Interviewer: The target is the LPS-assembly lipoprotein LptE from Gallaecimonas.

Target sequence: MRWLLLSLTLLASGCGFHLKGSYEMPQAYKQVNLTSFDHYARITKLVSQSLTVSGVALGQGPEVHIVSDRLDRQTLSLFSTGQVAEYELVYTLNWQLILPEQEPEQHVIEVRRDYQDDPARTLAKDRERDLLLEEMRKEAADRLVRQLAQG

Starting minibinder sequence: SSEIERIMIILKILKKIIQSILKILQKMYEKSSSPKEKERIIREMRRLLKQYRKLRRQFRRLEREYNQ

Predicted starting complex, target first:
């Protein structure tokens, strides 16, 4: 019974550490002008969402420009048959911070994940890969916002 | 430091070169009709992948130092 009470106390104390308010964002970046190579790209929507969740307004202000993104797949290992057993997935997000009368600041974010293939479960592994890519995009968007907050 | 950054760039280039060679070897494997040649190609690919994974470990180690 004591361990259950201790567990409940730990759970309650943990919630406070995830609060992030506007006090973490520099005053200059409380509102930004978000632009993109493709207004409708999935990464553009995710960056917009990550900015909004972090308390950043979208409007006039310093320009945050999404230049490009890409997913690369690199071989890590082979089965004895010569088929690929493992891939390294590399998601790359290129973005710029553009301030008035200054050269654009170039930024590159790389998110990497190892992916184990299974020939006996092709459809399940394809779905897993799609979910993994979405997770990698979300992480890249979150890193962009953190990099902005550090400036 | 700029020395760590230079080494990371060199490792990244070497990693890219190995992946480019692997693509060529895979194409050679697909075109070959000789089981003996196919086996030699797989052995070469495995040797290059071992080197790739070593370079990746070195790169990740430097990346941690650079971000410190």
């Amino acid at each position: 019974m004591r361990w259950l009470l201790l567990s409940l106390t730990l759970l309650a104390s943990g919630c406070g550490f995830h609060l992030k308010g506007s006090y973490e964002m520099p005053q200059a970046y409380k509102q930004v002008n978000l632009t993109s190579f493709d207004h409708y790209a999935r990464i553009t929507k995710l960056v917009s969402q990550s900015l909004t969740v972090s308390g950043v307004a979208l409007g006039q202000g310093p320009e945050v420009h999404i230049v490009s993104d890409r997913l690369d797949r690199q071989t890590l290992s082979l089965f004895s048959t010569g088929q690929v057993a493992e891939y390294e997935l590399v998601y790359t997000l290129n973005w710029q911070l553009i301030l008035p009368e200054q050269e654009p600041e170039q930024h590159v974010i790389e998110v990497r994940r190892d992916y184990q293939d299974d020939p006996a479960r092709t459809l399940a592994k394809d779905r897993e890969r799609d979910l993994l890519l979405e997770e990698m995009r979300k992480e890249a968007a979150d890193r962009l916002v953190r990099q902005l907050a550090q400036g | 430091s700029s020395e760590i950054e230079r080494i990371m760039i060199i490792l990244k280039i070497l990693k890219k070169i190995i992946q480019s060679i692997l693509k060529i070897l895979q194409k050679m494997y697909e075109k070959s009709s000789s089981p003996k040649e196919k086996e030699r190609i797989i052995r070469e690919m495995r040797r290059l992948l071992k080197q790739y994974r070593k370079l990746r470990r070195q790169f990740r180690r430097l990346e941690r130092e650079y971000n410190q």

Designer: All structures and binding effects discussed here are predicted by computation, not measured in a laboratory.

Interviewer: What does I9A do in the binder's first helix?

Designer: Predicted affinity is essentially unchanged. Neither isoleucine nor the smaller alanine keeps a steady contact with the target, so the starting design remains our template.

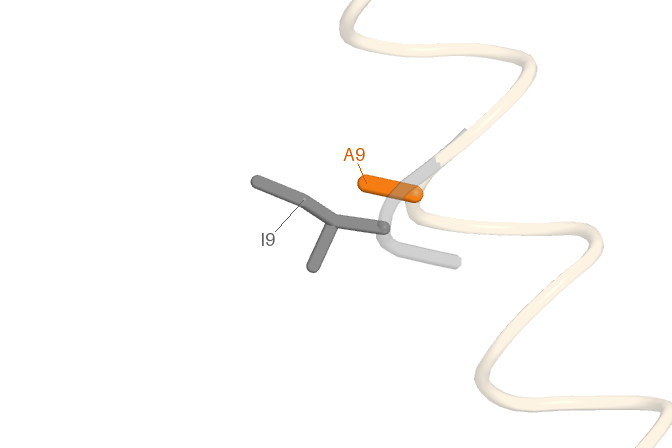
I9A, with the old side chain gray and the new one orange; target residues, blue in these close-ups, are too distant to appear here. Dashes in these pictures mark polar contacts in a single prediction; the text goes by what most predictions agree on, which may be fewer bonds.

Interviewer: What about L49K, in the second helix?

Designer: Predicted affinity falls sharply. The leucine lies against target residues T75, L76, S77 and L78, whereas the lysine variant cannot be placed on the target with confidence. Burying a charge against this strand is probably costly.

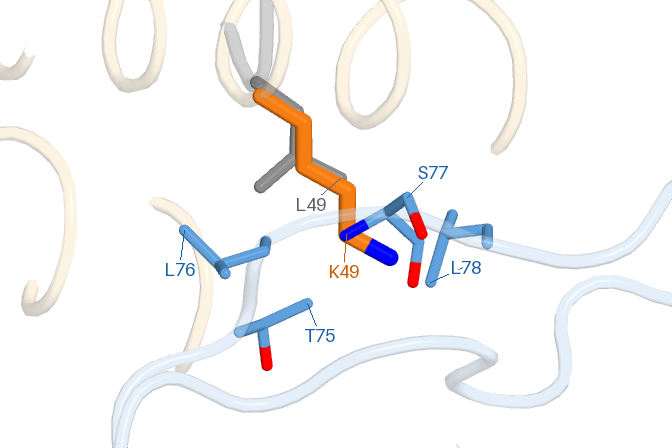
L49K laid onto the template's pose, with target T75, L76, S77 and L78.

Interviewer: And Q19N, back in the first helix?

Designer: The predicted effect is neutral. Glutamine rests against target Q74 and hydrogen-bonds to the backbone of target T75, while the shorter asparagine only grazes Q74. Hydrogen bonds from binder R46 to the target's F79 backbone and from binder Y52 to target E88 also disappear. The contacts don't explain why these losses are tolerated.

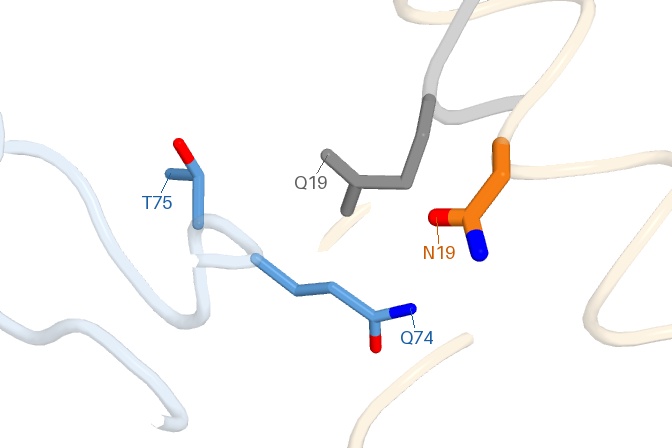
Q19N beside target Q74 and T75.

Interviewer: How does R53K fare in the second helix?

Designer: It outperforms the template in silico. Lysine keeps arginine's positive charge and its hydrogen bond to the backbone of target L76, and now also nestles against that leucine. The slimmer side chain may fit the strand more closely. R53K is carried forward into the template.

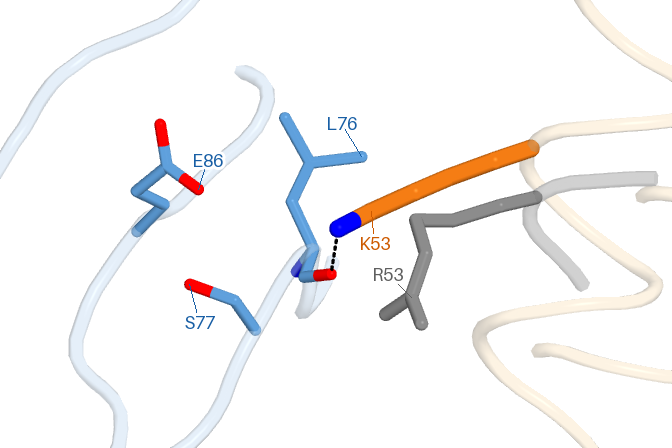
R53K with target L76, S77 and E86.

Interviewer: What happens with I42T, earlier in that helix?

Designer: Predicted affinity decreases. Both side chains sit against G82 in a target loop, and the variant even adds contacts from binder Q26 to target T75 and from binder Y29 to G82. Glycine leaves its backbone exposed, and the larger, nonpolar isoleucine may cover it better than threonine does.

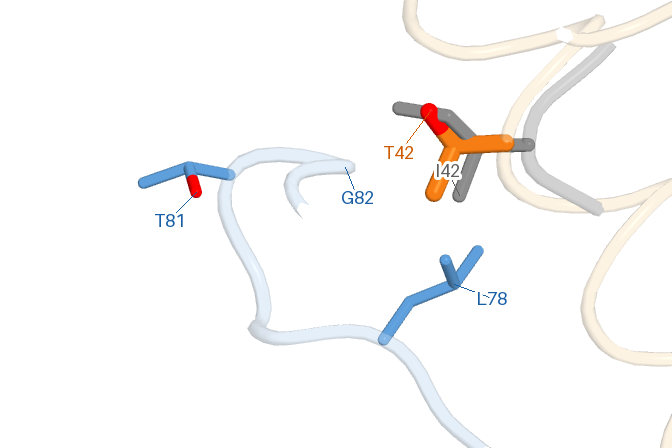
I42T near target L78, T81 and G82.

Interviewer: R56E reverses a charge in the second helix. What follows?

Designer: The modelled interface deteriorates severely. Arginine leans on target L76 and forms salt bridges with target E88 and D114. With glutamate, no reliable binding arrangement emerges, plausibly because those two acidic residues repel it.

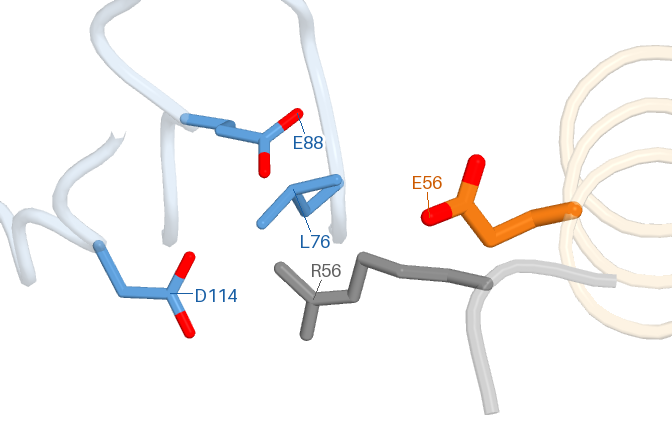
R56E with target L76, E88 and D114.

Interviewer: What does L49M do?

Designer: Predicted affinity falls steeply. Methionine touches the same target stretch as leucine, T75 through L78, and binder K53 gains a salt bridge to target E86, so the contacts alone don't account for the result. Leucine's branched shape may fit better than a flexible, unbranched chain, whether charged or nonpolar.

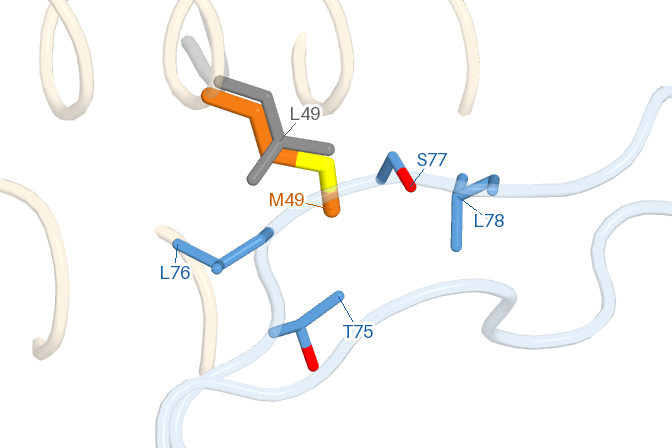
L49M alongside target T75, L76, S77 and L78.

Interviewer: And Y29H, in the first helix?

Designer: Predicted affinity rises. In the template, tyrosine hydrogen-bonds to the backbone of target T81. Histidine preserves that bond and also settles against target G82, suggesting that the smaller ring suits this loop. Elsewhere, binder E63 gains a salt bridge to target R112, and binder K15 no longer holds its like charge near that arginine, which may also help. The template now carries Y29H/R53K.

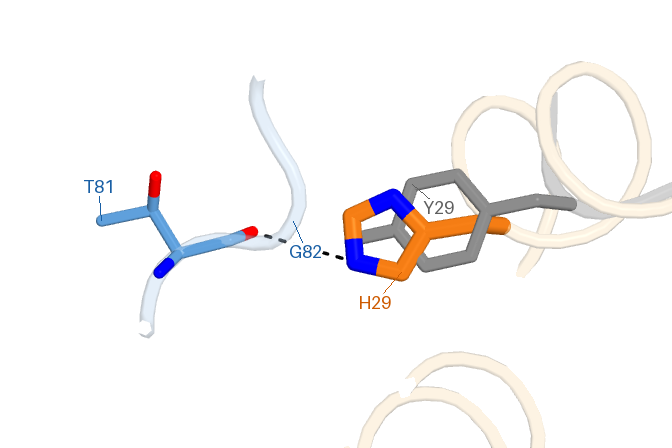
Y29H beside target T81 and G82.

Interviewer: How does Y52R compare with that template?

Designer: It underperforms by a wide margin in silico. This second-helix tyrosine lies against target L76 and hydrogen-bonds to target E88. Arginine could in principle pair with E88, but the variant has no dependable placement. The site seems to favor a flat nonpolar ring with a polar tip.

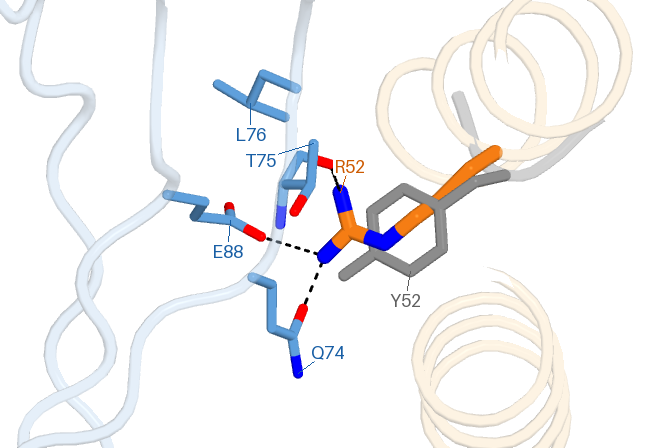
Y52R with target Q74, T75, L76 and E88.

Interviewer: What is the result of Q19D?

Designer: The predicted effect is strongly negative. Aspartate still meets target Q74 but loses the hydrogen bond to the target's T75 backbone. Although binder Y52 gains contact with Q74, binder H29 leaves target G82 and binder K15 approaches target R112 again. Since the similarly sized asparagine is tolerated, the likely problem is the negative charge or the missing amide donor.

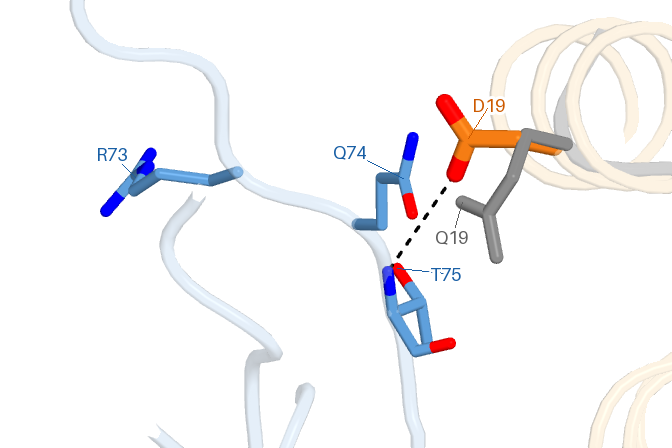
Q19D near target R73, Q74 and T75.

Interviewer: What about N67Q, near the end of the second helix?

Designer: Predicted affinity holds steady. Neither amide has a lasting contact with the target, and the template keeps asparagine.

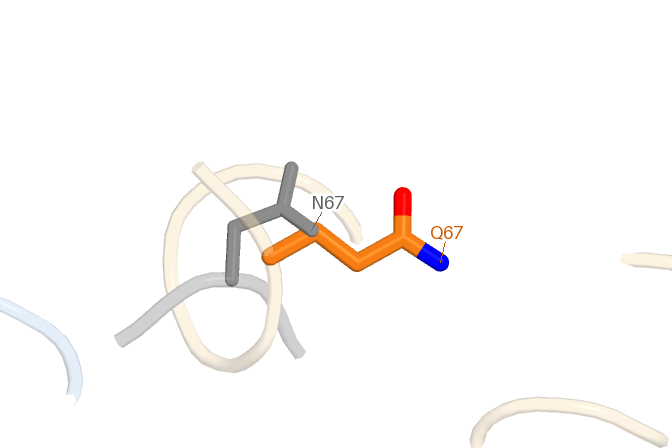
N67Q with the old binder laid onto the new pose and no target residue close enough to draw.

Interviewer: And R46W, in the same helix?

Designer: It performs on a par with the template in silico. Arginine's hydrogen bond, which in this template goes to the backbone of target L78, gives way to tryptophan lying across target S77 and L78. The broad ring may compensate for the lost bond, but the mutation is not carried forward.

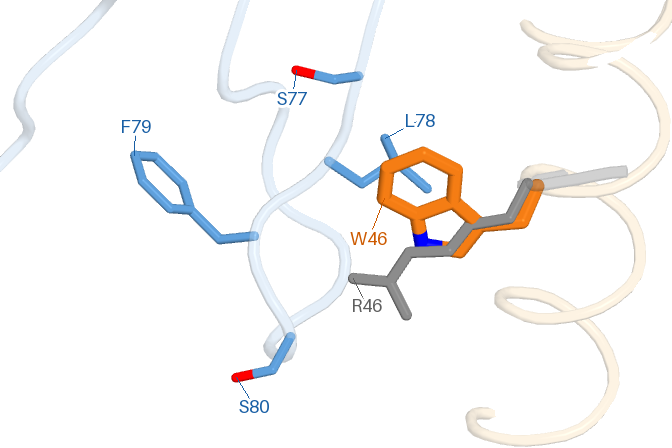
R46W with target S77, L78, F79 and S80.

Interviewer: How does Q19L turn out?

Designer: The modelled interface deteriorates. Leucine only brushes target Q74, and its side chain cannot hydrogen-bond to target T75. Binder K12 loses its salt bridge to target E110, and binder H29 loses its hold on target T81 and G82. New contacts from binder R46 and K53 apparently don't make up for this. Together, the variants at position 19 suggest a preference for a neutral amide.

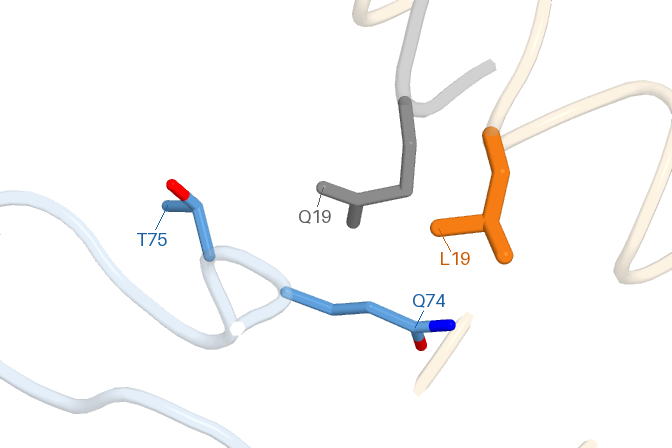
Q19L beside target Q74 and T75.

Interviewer: What does I42E do?

Designer: Predicted affinity decreases greatly. Glutamate still touches target G82, but the bond from binder H29 to target T81 and the salt bridge from binder E63 to target R112 are lost, and binder K15 moves near R112. Binder Q26 and R46 gain contacts without rescuing the variant. Taken with threonine, this suggests that polarity is unwelcome here, and a negative charge more so.

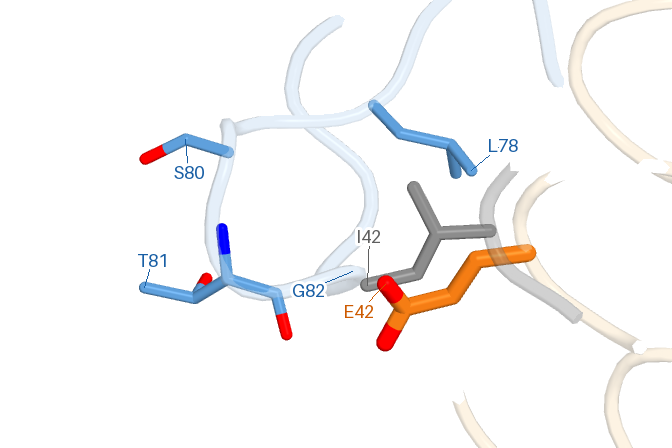
I42E with target L78, S80, T81 and G82.

Interviewer: And R56G?

Designer: This variant underperforms heavily in silico. Glycine has no side chain to replace arginine's contacts with target L76, E88 and D114. Binder Y52 also lets go of L76 and E88, and binder K12 loses target E110. The arginine may help hold its neighbors in place, and glycine may also loosen the helix.

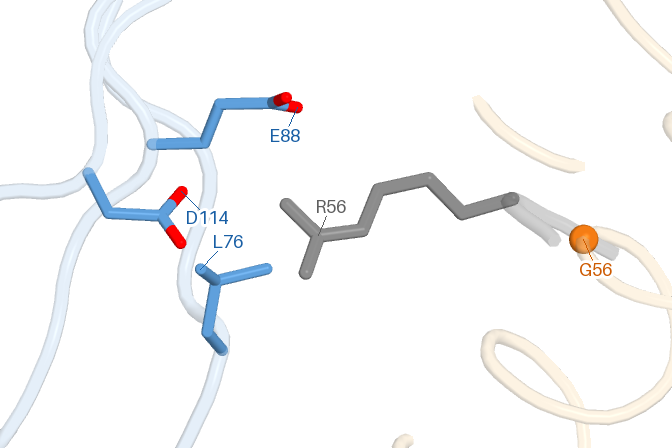
R56G near target L76, E88 and D114.

Interviewer: What happens with R60E, one helical turn further along?

Designer: There is little change in predicted affinity. A salt bridge to target E88 becomes a close pair of negative charges, and binder H29 loses its hydrogen bond to target T81, so the contacts don't explain the outcome. Position 60 may be more exposed to water than position 56, softening the repulsion. The template retains arginine.

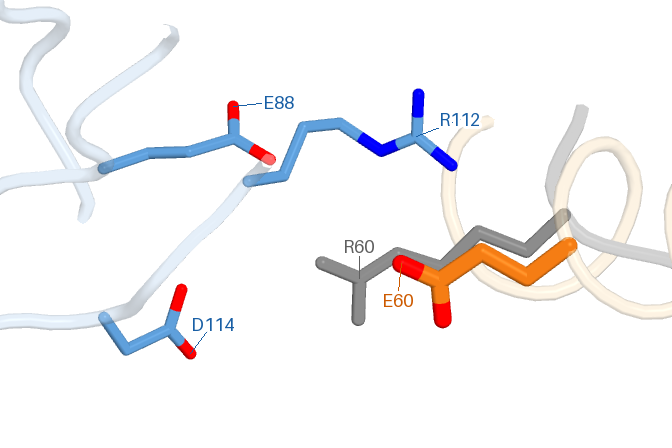
R60E with target E88, R112 and D114.

Interviewer: How does R46N fare?

Designer: The predicted effect is large and negative. Asparagine keeps the hydrogen bond to the target's L78 backbone and adds close contact with that residue, while binder I42 and K53 gain contacts too. However, binder K12 loses target E110, and binder Q19 loses target Q74 and T75. Given that tryptophan is tolerated, a large side chain here may keep the binder seated so that its first helix reaches the target.

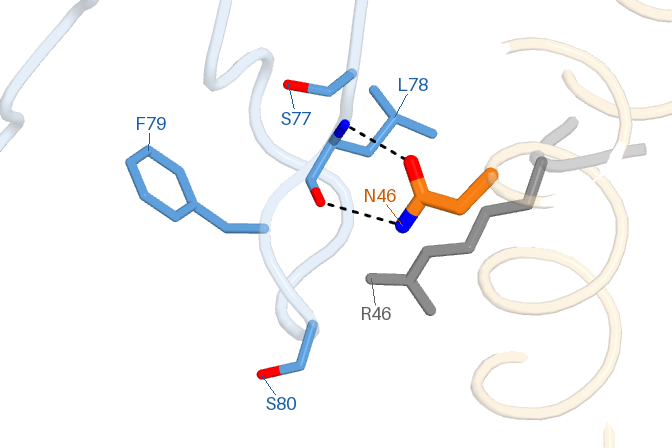
R46N alongside target S77, L78, F79 and S80.

Interviewer: What about R56N?

Designer: Predicted affinity falls. Asparagine just reaches target E88, giving up arginine's salt bridges and its contact with target L76. Binder R60 picks up target D114, which may cushion the loss. Meanwhile, binder H29 slips off target G82, and binder K15 and E63 sit near like charges on target R112 and E110, respectively. Length and positive charge both seem useful at position 56.

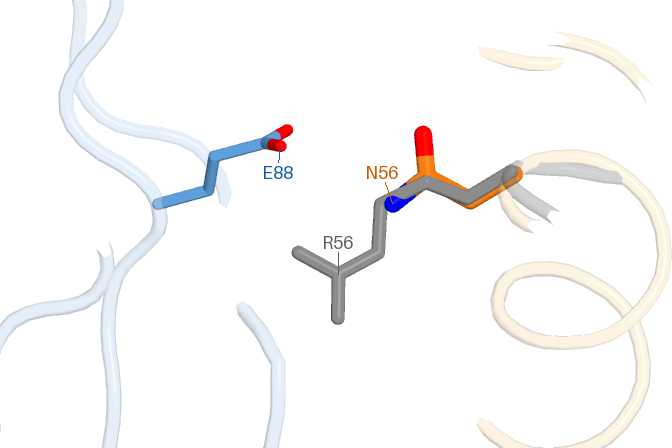
R56N with the old binder laid onto the new pose, beside target E88.

Interviewer: Which design comes out best overall?

Designer: The Y29H/R53K template. Its predicted affinity is far above that of the starting design, and its interface is modelled with confidence.

Final sequence: SSEIERIMIILKILKKIIQSILKILQKMHEKSSSPKEKERIIREMRRLLKQYKKLRRQFRRLEREYNQ

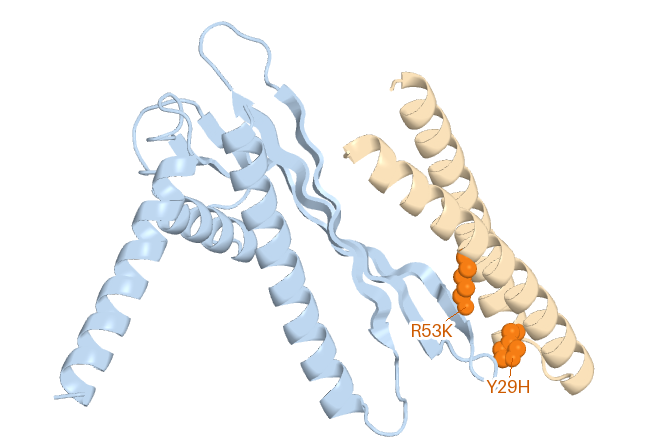
The whole final complex, with the target pale blue, the binder pale orange and the Y29H/R53K side chains as orange spheres.

Interviewer: So what does this target want from a binder?

Designer: The predictions favor a close fit along the target strand from Q74 to L78. On the binder, that means leucine at 49, tyrosine at 52 and lysine at 53, with arginine at 56 reaching across to the acidic target residues E88 and D114. At the target loop around T81 and G82, they favor histidine at binder position 29 and nonpolar isoleucine at 42. Binder position 19 does best with a neutral amide, and 46 with a large side chain such as arginine or tryptophan.

The binder changes predicted to be harmful are lysine or even methionine at 49, arginine at 52, short or acidic residues at 56, polar residues at 42, aspartate or leucine at 19, and asparagine at 46. Binder positions 9, 60 and 67 each tolerate the one mutation tried. Salt bridges to the same acidic patch therefore need not be equally valuable: the modelled interface depends heavily on binder R56, while binder R60 can reverse its charge with little predicted effect.